# Fitting a helical minibinder to acylphosphatase

This site on an acylphosphatase from Chloroflexota poses a mixed chemical problem. Aromatic and aliphatic side chains lie beside an arginine and glycine-containing loops. A binder has to cover nonpolar surface while replacing the hydrogen bonds that polar groups lose when water is pushed aside.

Target sequence: MSQSDHTPTQELLALVTGYVQGVGFRYFAVQSALSLGLHGFARNESNGDVTIVAQGARPALEHLLVLLRQGPPAAEVEEVHTTWREPTEHFSGFHVRW

Starting minibinder, 89 residues: EEEEELTEEEEELVRALRESLGGDARELRSLARIRRRLERNPEDPEGEERYMKVLAAAWWRIYLRGVRMGLSPSLAARRTDRFIEEQMR

Predicted starting complex, target first:
């Protein structure tokens, strides 16, 4: 029960490339983000990439990036392209987007 | 006939995997029940978060069951995706 820090909510957009679909990447992202207290979603893109949008404290988002670069055991992550932006929508929870 | 290149060990693993489907089926039915509840109560963000936790946990349990039965990580992940997606359409 530390006092609340003055860490504003930030938004991370991560585009994950490589062999990253059909390997449980979205579910890995859900589990990882929820363990870090982050909100947002993971979505497969038609071009084979996975998009992660995550909101929360900057240190948790940086930790998420480390996990995304590793990926789940079956994934072969090539790159994680990151964009930091202001949230325009606030998510509750972290979920697989259909 | 190139379609039947599984070894005897792989065939035994596939048989054991089919026998473990009972556990996977129970997990998928549980997920379907939770989703049906959410459809009746669409303004429930706590319920949605709980569903995503259960869904992610189910994915990993089914995946690990496949790996424990001897599937490669890649095959286990593809099998798990297929089970989840077929039941959750």
């Amino acid at each position: 029960m530390s006092q609340s820090d003055h860490t504003p909510t930030q938004e991370l957009l991560a585009l994950v490339t490589g062999y990253v679909q059909g390997v449980g990447f979205r579910y890995f992202a859900v589990q990882s983000a929820l363990s870090l207290g982050l909100h947002g979603f993971a979505r497969n893109e038609s071009n084979g990439d996975v998009t992660i949008v995550a909101q929360g404290a900057r240190p948790a988002l940086e930790h998420l990036l480390v996990l995304l670069r590793q990926g789940p055991p079956a994934a072969e992550v090539e790159e994680v392209h990151t964009t930091w932006r202001e949230p325009t929508e606030h998510f509750s929870g972290f979920h697989v987007r259909w | 006939e190139e379609e039947e290149e599984l070894t005897e060990e792989e065939e035994e693993l596939v048989r054991a995997l089919r026998e473990s489907l009972g556990g996977d089926a129970r997990e998928l039915r549980s997920l379907a029940r939770i989703r049906r509840r959410l459809e009746r109560n669409p303004e429930d963000p706590e319920g949605e978060e709980r569903y995503m936790k259960v869904l992610a946990a189910a994915w990993w349990r089914i995946y690990l069951r496949g790996v424990r039965m001897g599937l490669s990580p890649s095959l286990a992940a593809r099998r798990t995706d297929r089970f989840i997606e077929e039941q959750m359409r």

All structures and binding outcomes here are a model's predictions, not measurements. Each step mutates the parent sequence, the best design so far, which is replaced only when predicted binding improves. Residues belong to the binder unless marked as the target's.

## The middle of helix 2

Step 1 makes K53->R and A57->S, and predicted binding stays about where it was. These helix 2 mutations keep a positive charge and add a hydroxyl. Neither design can be placed reliably on the target, so there are no contacts to compare.

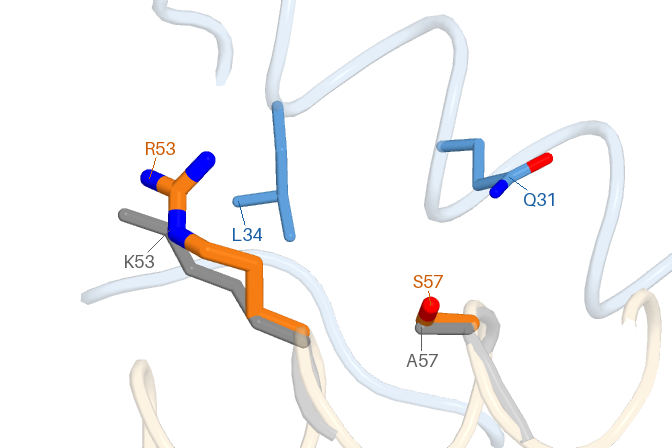
K53->R and A57->S near target Q31 and L34, with old side chains gray, new ones orange and target residues blue. In every panel, a dashed line is a polar contact in that particular model; the description keeps to bonds found in a majority of the models.

In step 2, incorporating K53->L and W60->H is expected to reduce affinity. Helix 2 gives up a charge and some aromatic surface, but with the binding geometry still uncertain, the cause is unclear.

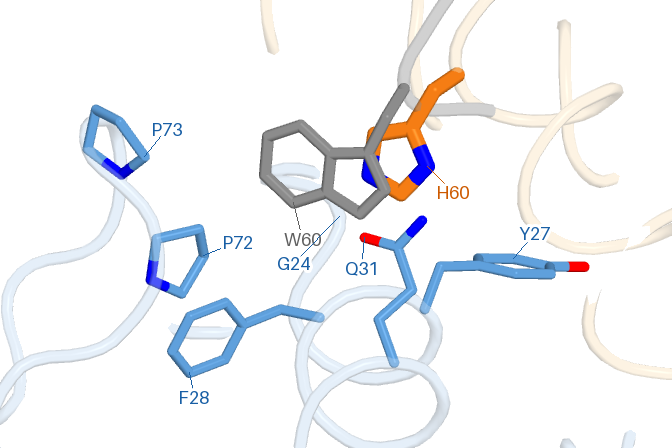
W60->H near target Y27, F28, Q31 and P73.

With E49->L and L55->Y in step 3, the binder is predicted to bind worse. On helix 2, an acid becomes nonpolar and a leucine becomes aromatic. Again, no dependable pose explains the loss.

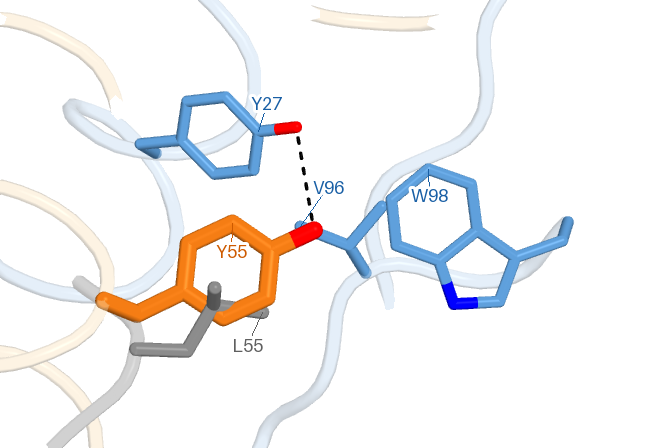
L55->Y near target Y27, V96 and W98.

When step 4 introduces A56->V and L75->E into the parent sequence, modelled binding improves, and both are kept. A credible pose now emerges, with V56 on helix 2 resting against target V30, while E75 on helix 3 has no lasting contact. Valine's extra methyl groups plausibly supply a hydrophobic foothold, although the mutations are not tested separately.

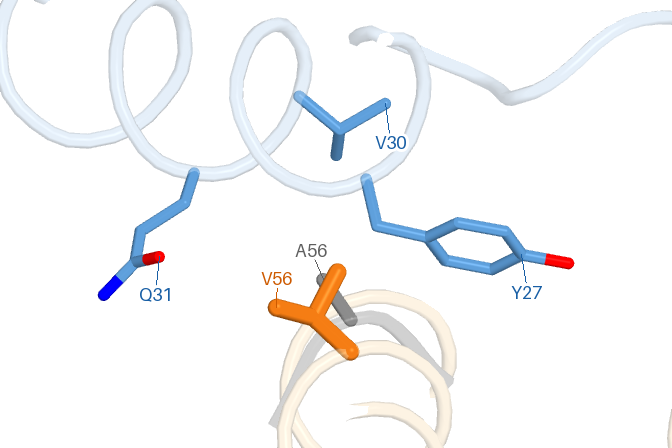
A56->V beside target Y27, V30 and Q31.

Given V56->F, R78->I and E85->Q in step 5, the model expects greatly diminished binding. The defined pose disappears. Phenylalanine may be too bulky against target V30. On helix 3, R78 only grazes target G22 in the parent sequence, but E85 lies against target W98 and forms a salt bridge with target R26, which neutral glutamine cannot reproduce. Any of these mutations could contribute.

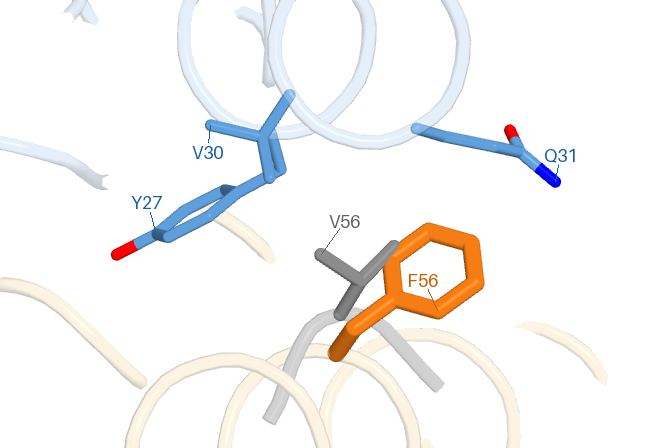
V56->F beside target Y27, V30 and Q31.

Predicted binding with V56->A and E85->H, step 6, worsens. The pose is again uncertain. Alanine offers target V30 less surface, and histidine lacks the negative charge that pairs with target R26. E75 is still present, so it cannot secure the pose in this background.

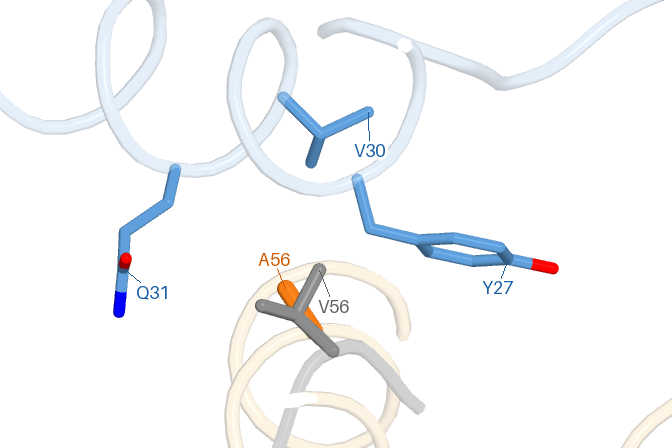
V56->A beside target Y27, V30 and Q31.

## Helix 3 and the region around target R26

Step 7 makes E48->Y and D81->S, and computed binding stays roughly put. Position 48 on helix 2 loses its faint contact with target H95. Position 81 on helix 3 trades a salt bridge with target R26 for packing and a hydrogen bond with target Q70. The binder sits differently, so this tie says little about the salt bridge's value in the earlier pose. Neither mutation is kept.

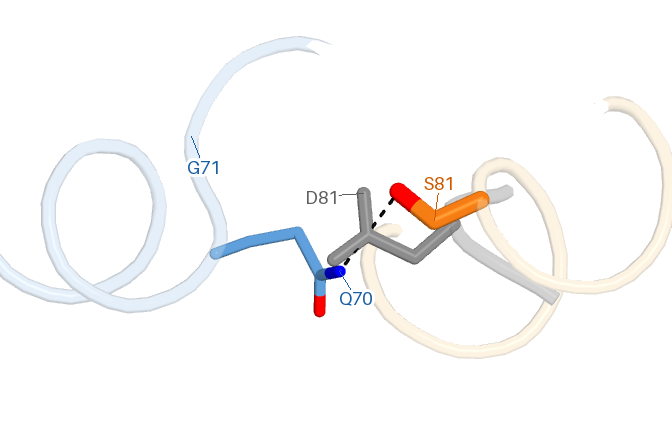
D81->S near target Q70 and G71, with the old binder overlaid on the new pose.

In step 8, incorporating P73->L and S74->A boosts predicted affinity, and both carry forward. On helix 3, L73 now brushes the target's own P73 and A74. Binder position 74 exchanges a hydrogen bond to target Y19 for light contact with target Y19, G22 and A74. Such faint contacts hardly explain the gain. Leucine and alanine both favor helices, so a steadier helix 3 is one possibility.

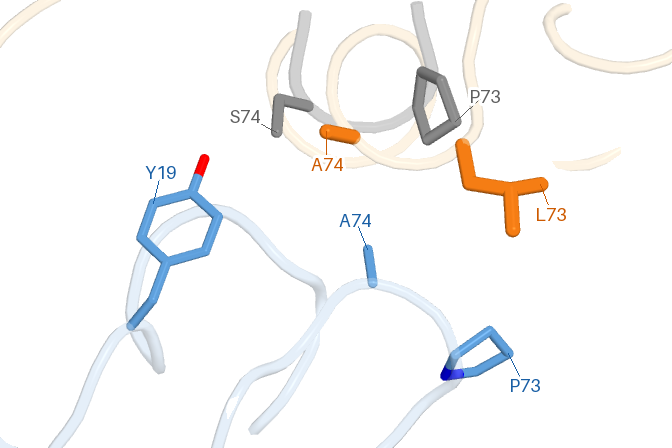
S74->A and P73->L near target Y19, P73 and A74.

With W60->T, R78->W and M88->A in step 9, the modelled binder holds the target less well. On helix 2, threonine loses W60's hydrogen bond to target Q31 and its packing against target P73. W78 keeps the backbone hydrogen bond to target G22, which needs no particular side chain, but loses arginine's bond to target Y19. A88 only skims target W98. New contacts, including V56 against target Y27, apparently fail to compensate.

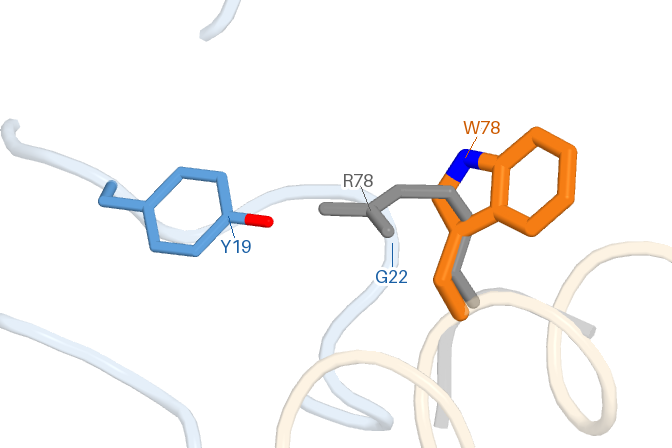
R78->W beside target Y19 and G22.

When step 10 brings in P45->E and E85->D, predicted binding improves, and both join the parent sequence. E45 on helix 2 packs against target S92, which proline hardly reaches. D85 preserves the salt bridge to target R26 and hydrogen-bonds to target W98. Nearby, D81 gains hydrogen bonds to the backbone of target G22 and G24. The shorter acid may let helix 3 settle against this loop, though the credit cannot be divided.

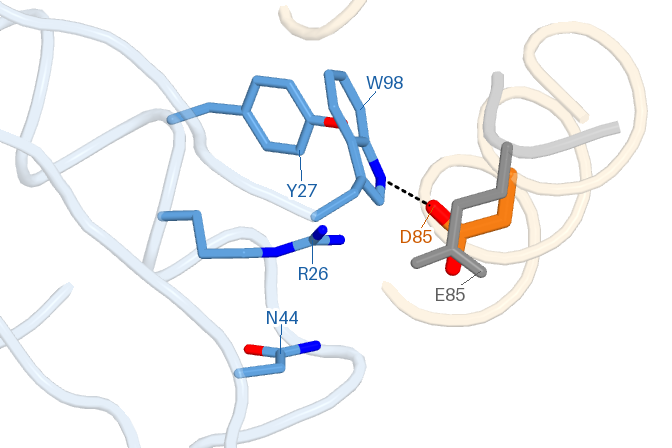
E85->D among target R26, Y27, N44 and W98.

## The aromatic contacts and the supporting helices

Given Y51->W and L55->V in step 11, the model expects weaker binding. Both helix 2 positions lose touch with target W98, as does R35 on helix 1, while V55 still meets target Y27. Uncovering the broad tryptophan ring may cost more than is gained elsewhere, such as a hydrogen bond from E48 to target H95.

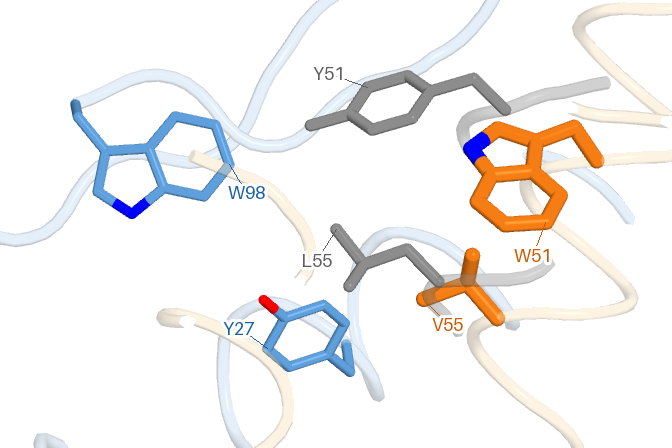
L55->V and Y51->W near target Y27 and W98.

Computed binding with L28->P, Y51->F and Q87->R, step 12, worsens sharply. None of the new residues holds a target contact, and D81 loses its bond to the target G22 backbone. Proline lacks the amide hydrogen a helix relies on, so it may distort helix 1, but the contacts alone do not explain so large a drop.

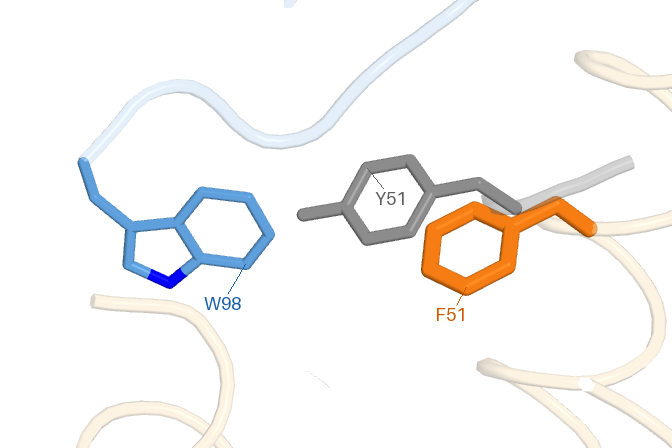
Y51->F near target W98.

Step 13 makes E3->D in a loop and E19->A in helix 1, and predicted binding is essentially unchanged. Neither position engages the target before or after. R78 loses its hydrogen bond to target Y19 at no evident cost, suggesting that this bond is dispensable. The parent sequence stays.

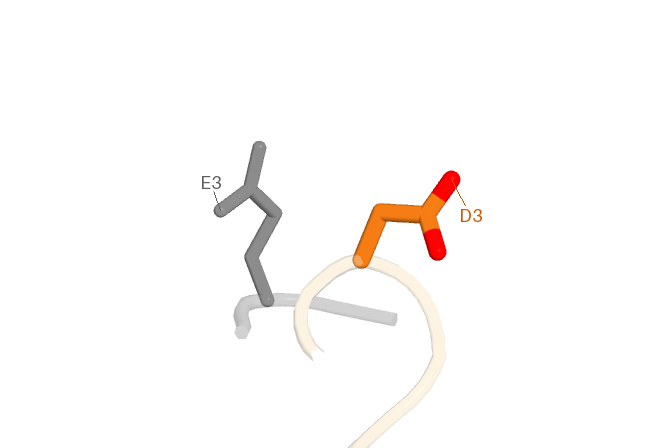
E3->D, with the old binder overlaid on the new pose and no target residue near enough to draw.

In step 14, incorporating W59->L and I84->K is expected to reduce affinity severely. In the parent sequence, W59 on helix 2 covers target G24 and Y27, and I84 on helix 3 lightly touches the same tyrosine. The variant has no reliable pose. Removing a broad ring and placing a charge nearby could each spoil this packing.

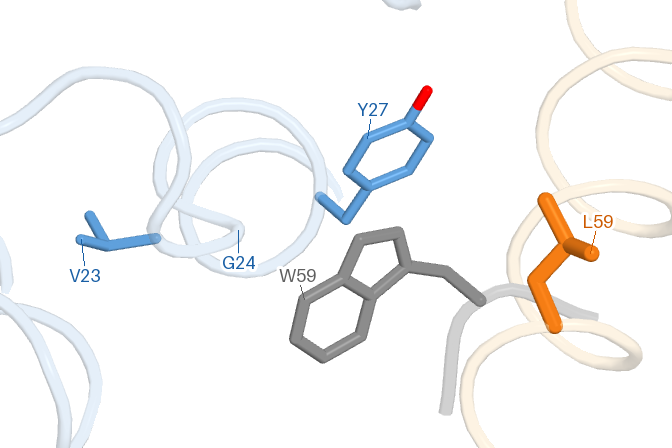
W59->L near target V23, G24 and Y27, with the variant overlaid on the earlier pose.

## Helix 2 and the target strand around F94

With M52->R and W59->M in step 15, the binder is predicted to bind less tightly. M52 lies against target V30, H95 and V96, whereas arginine retains only the histidine. M59 reaches target Y27 and V96 but leaves target G24. The pose shifts, perhaps because a charge suits the valines poorly or because methionine cannot replace a flat ring.

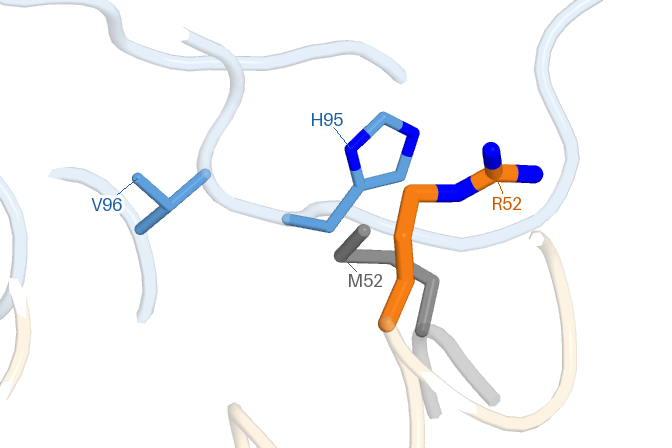
M52->R near target H95 and V96, with the old binder overlaid on the new pose.

When step 16 introduces E46->R, E48->M and M52->Q, modelled binding improves, and all are kept. Q52 fits against target V30, L34, G93 and F94 and hydrogen-bonds to the target F94 backbone. A neutral amide seems well suited to a spot where nonpolar side chains border an available backbone group. M48 adds packing on target S92 and G93 that glutamate lacks, while position 46 stays out of steady contact. No mutation's share is isolated.

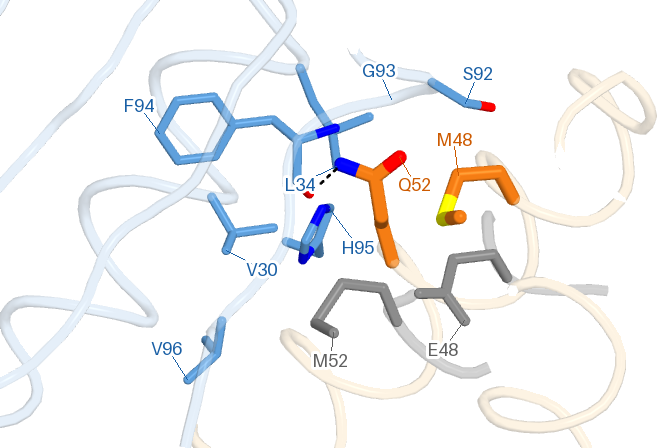
M52->Q and E48->M near target V30, L34, S92, G93 and F94.

Given Y51->F and A58->I in step 17, the model expects diminished binding. Neither new side chain settles on the target, and Y51's light touch on target W98 disappears. So do the hydrogen bonds from Q52 to target F94 and from D85 to target Y27, suggesting an indirect effect through the binder's own packing.

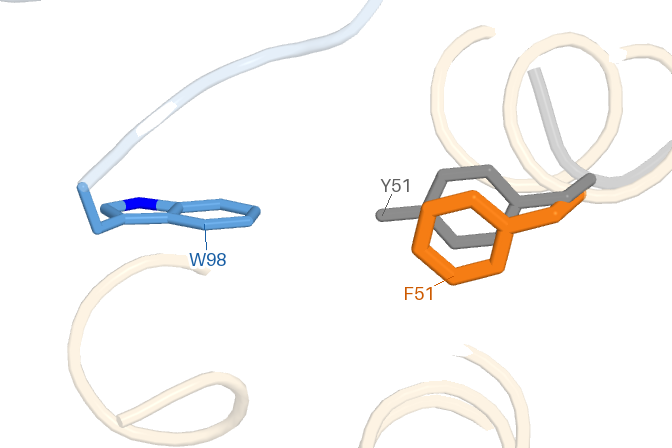
Y51->F beside target W98.

## What this target wants from a binder

The best design comes from step 16, with a confidently modelled interface and far better predicted binding than the start. It carries P45->E, E46->R, E48->M, M52->Q, A56->V, P73->L, S74->A, L75->E and E85->D.

Final sequence: EEEEELTEEEEELVRALRESLGGDARELRSLARIRRRLERNPEDERGMERYQKVLVAAWWRIYLRGVRMGLSLAEAARRTDRFIDEQMR

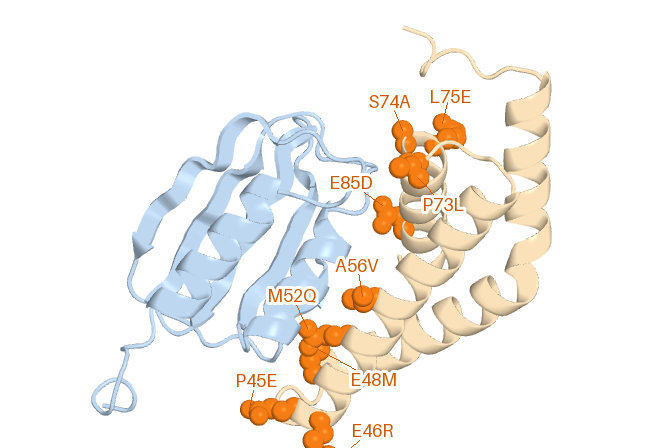
The final complex, with the target pale blue, the binder pale orange and side chains that differ from the start as orange spheres.

On helix 2, the predictions favor a fitted nonpolar face: L55 and the broad ring of W59 on target Y27, and a compact V56 on target V30. Neutral hydrogen-bonding groups flank it, with W60 meeting target Q31 and Q52 meeting the target F94 backbone. Flexible M48 extends the packing to target S92 and G93.

On helix 3, they favor short acids at 81 and 85 around target R26, with D81 also bonding to the target backbone from G22 to G24, and D85 to target Y27 and W98. I84 adds nonpolar cover for target Y27, while M88 and helix 1's R35 cover target W98.

The predictions disfavor variants that replace W59 or W60, shrink or greatly enlarge V56, remove the acid at 85, put positive charge at 52 or 84, alter Y51, or place proline in helix 1. Because every step combines mutations, these cautions are inferences from groups of changes.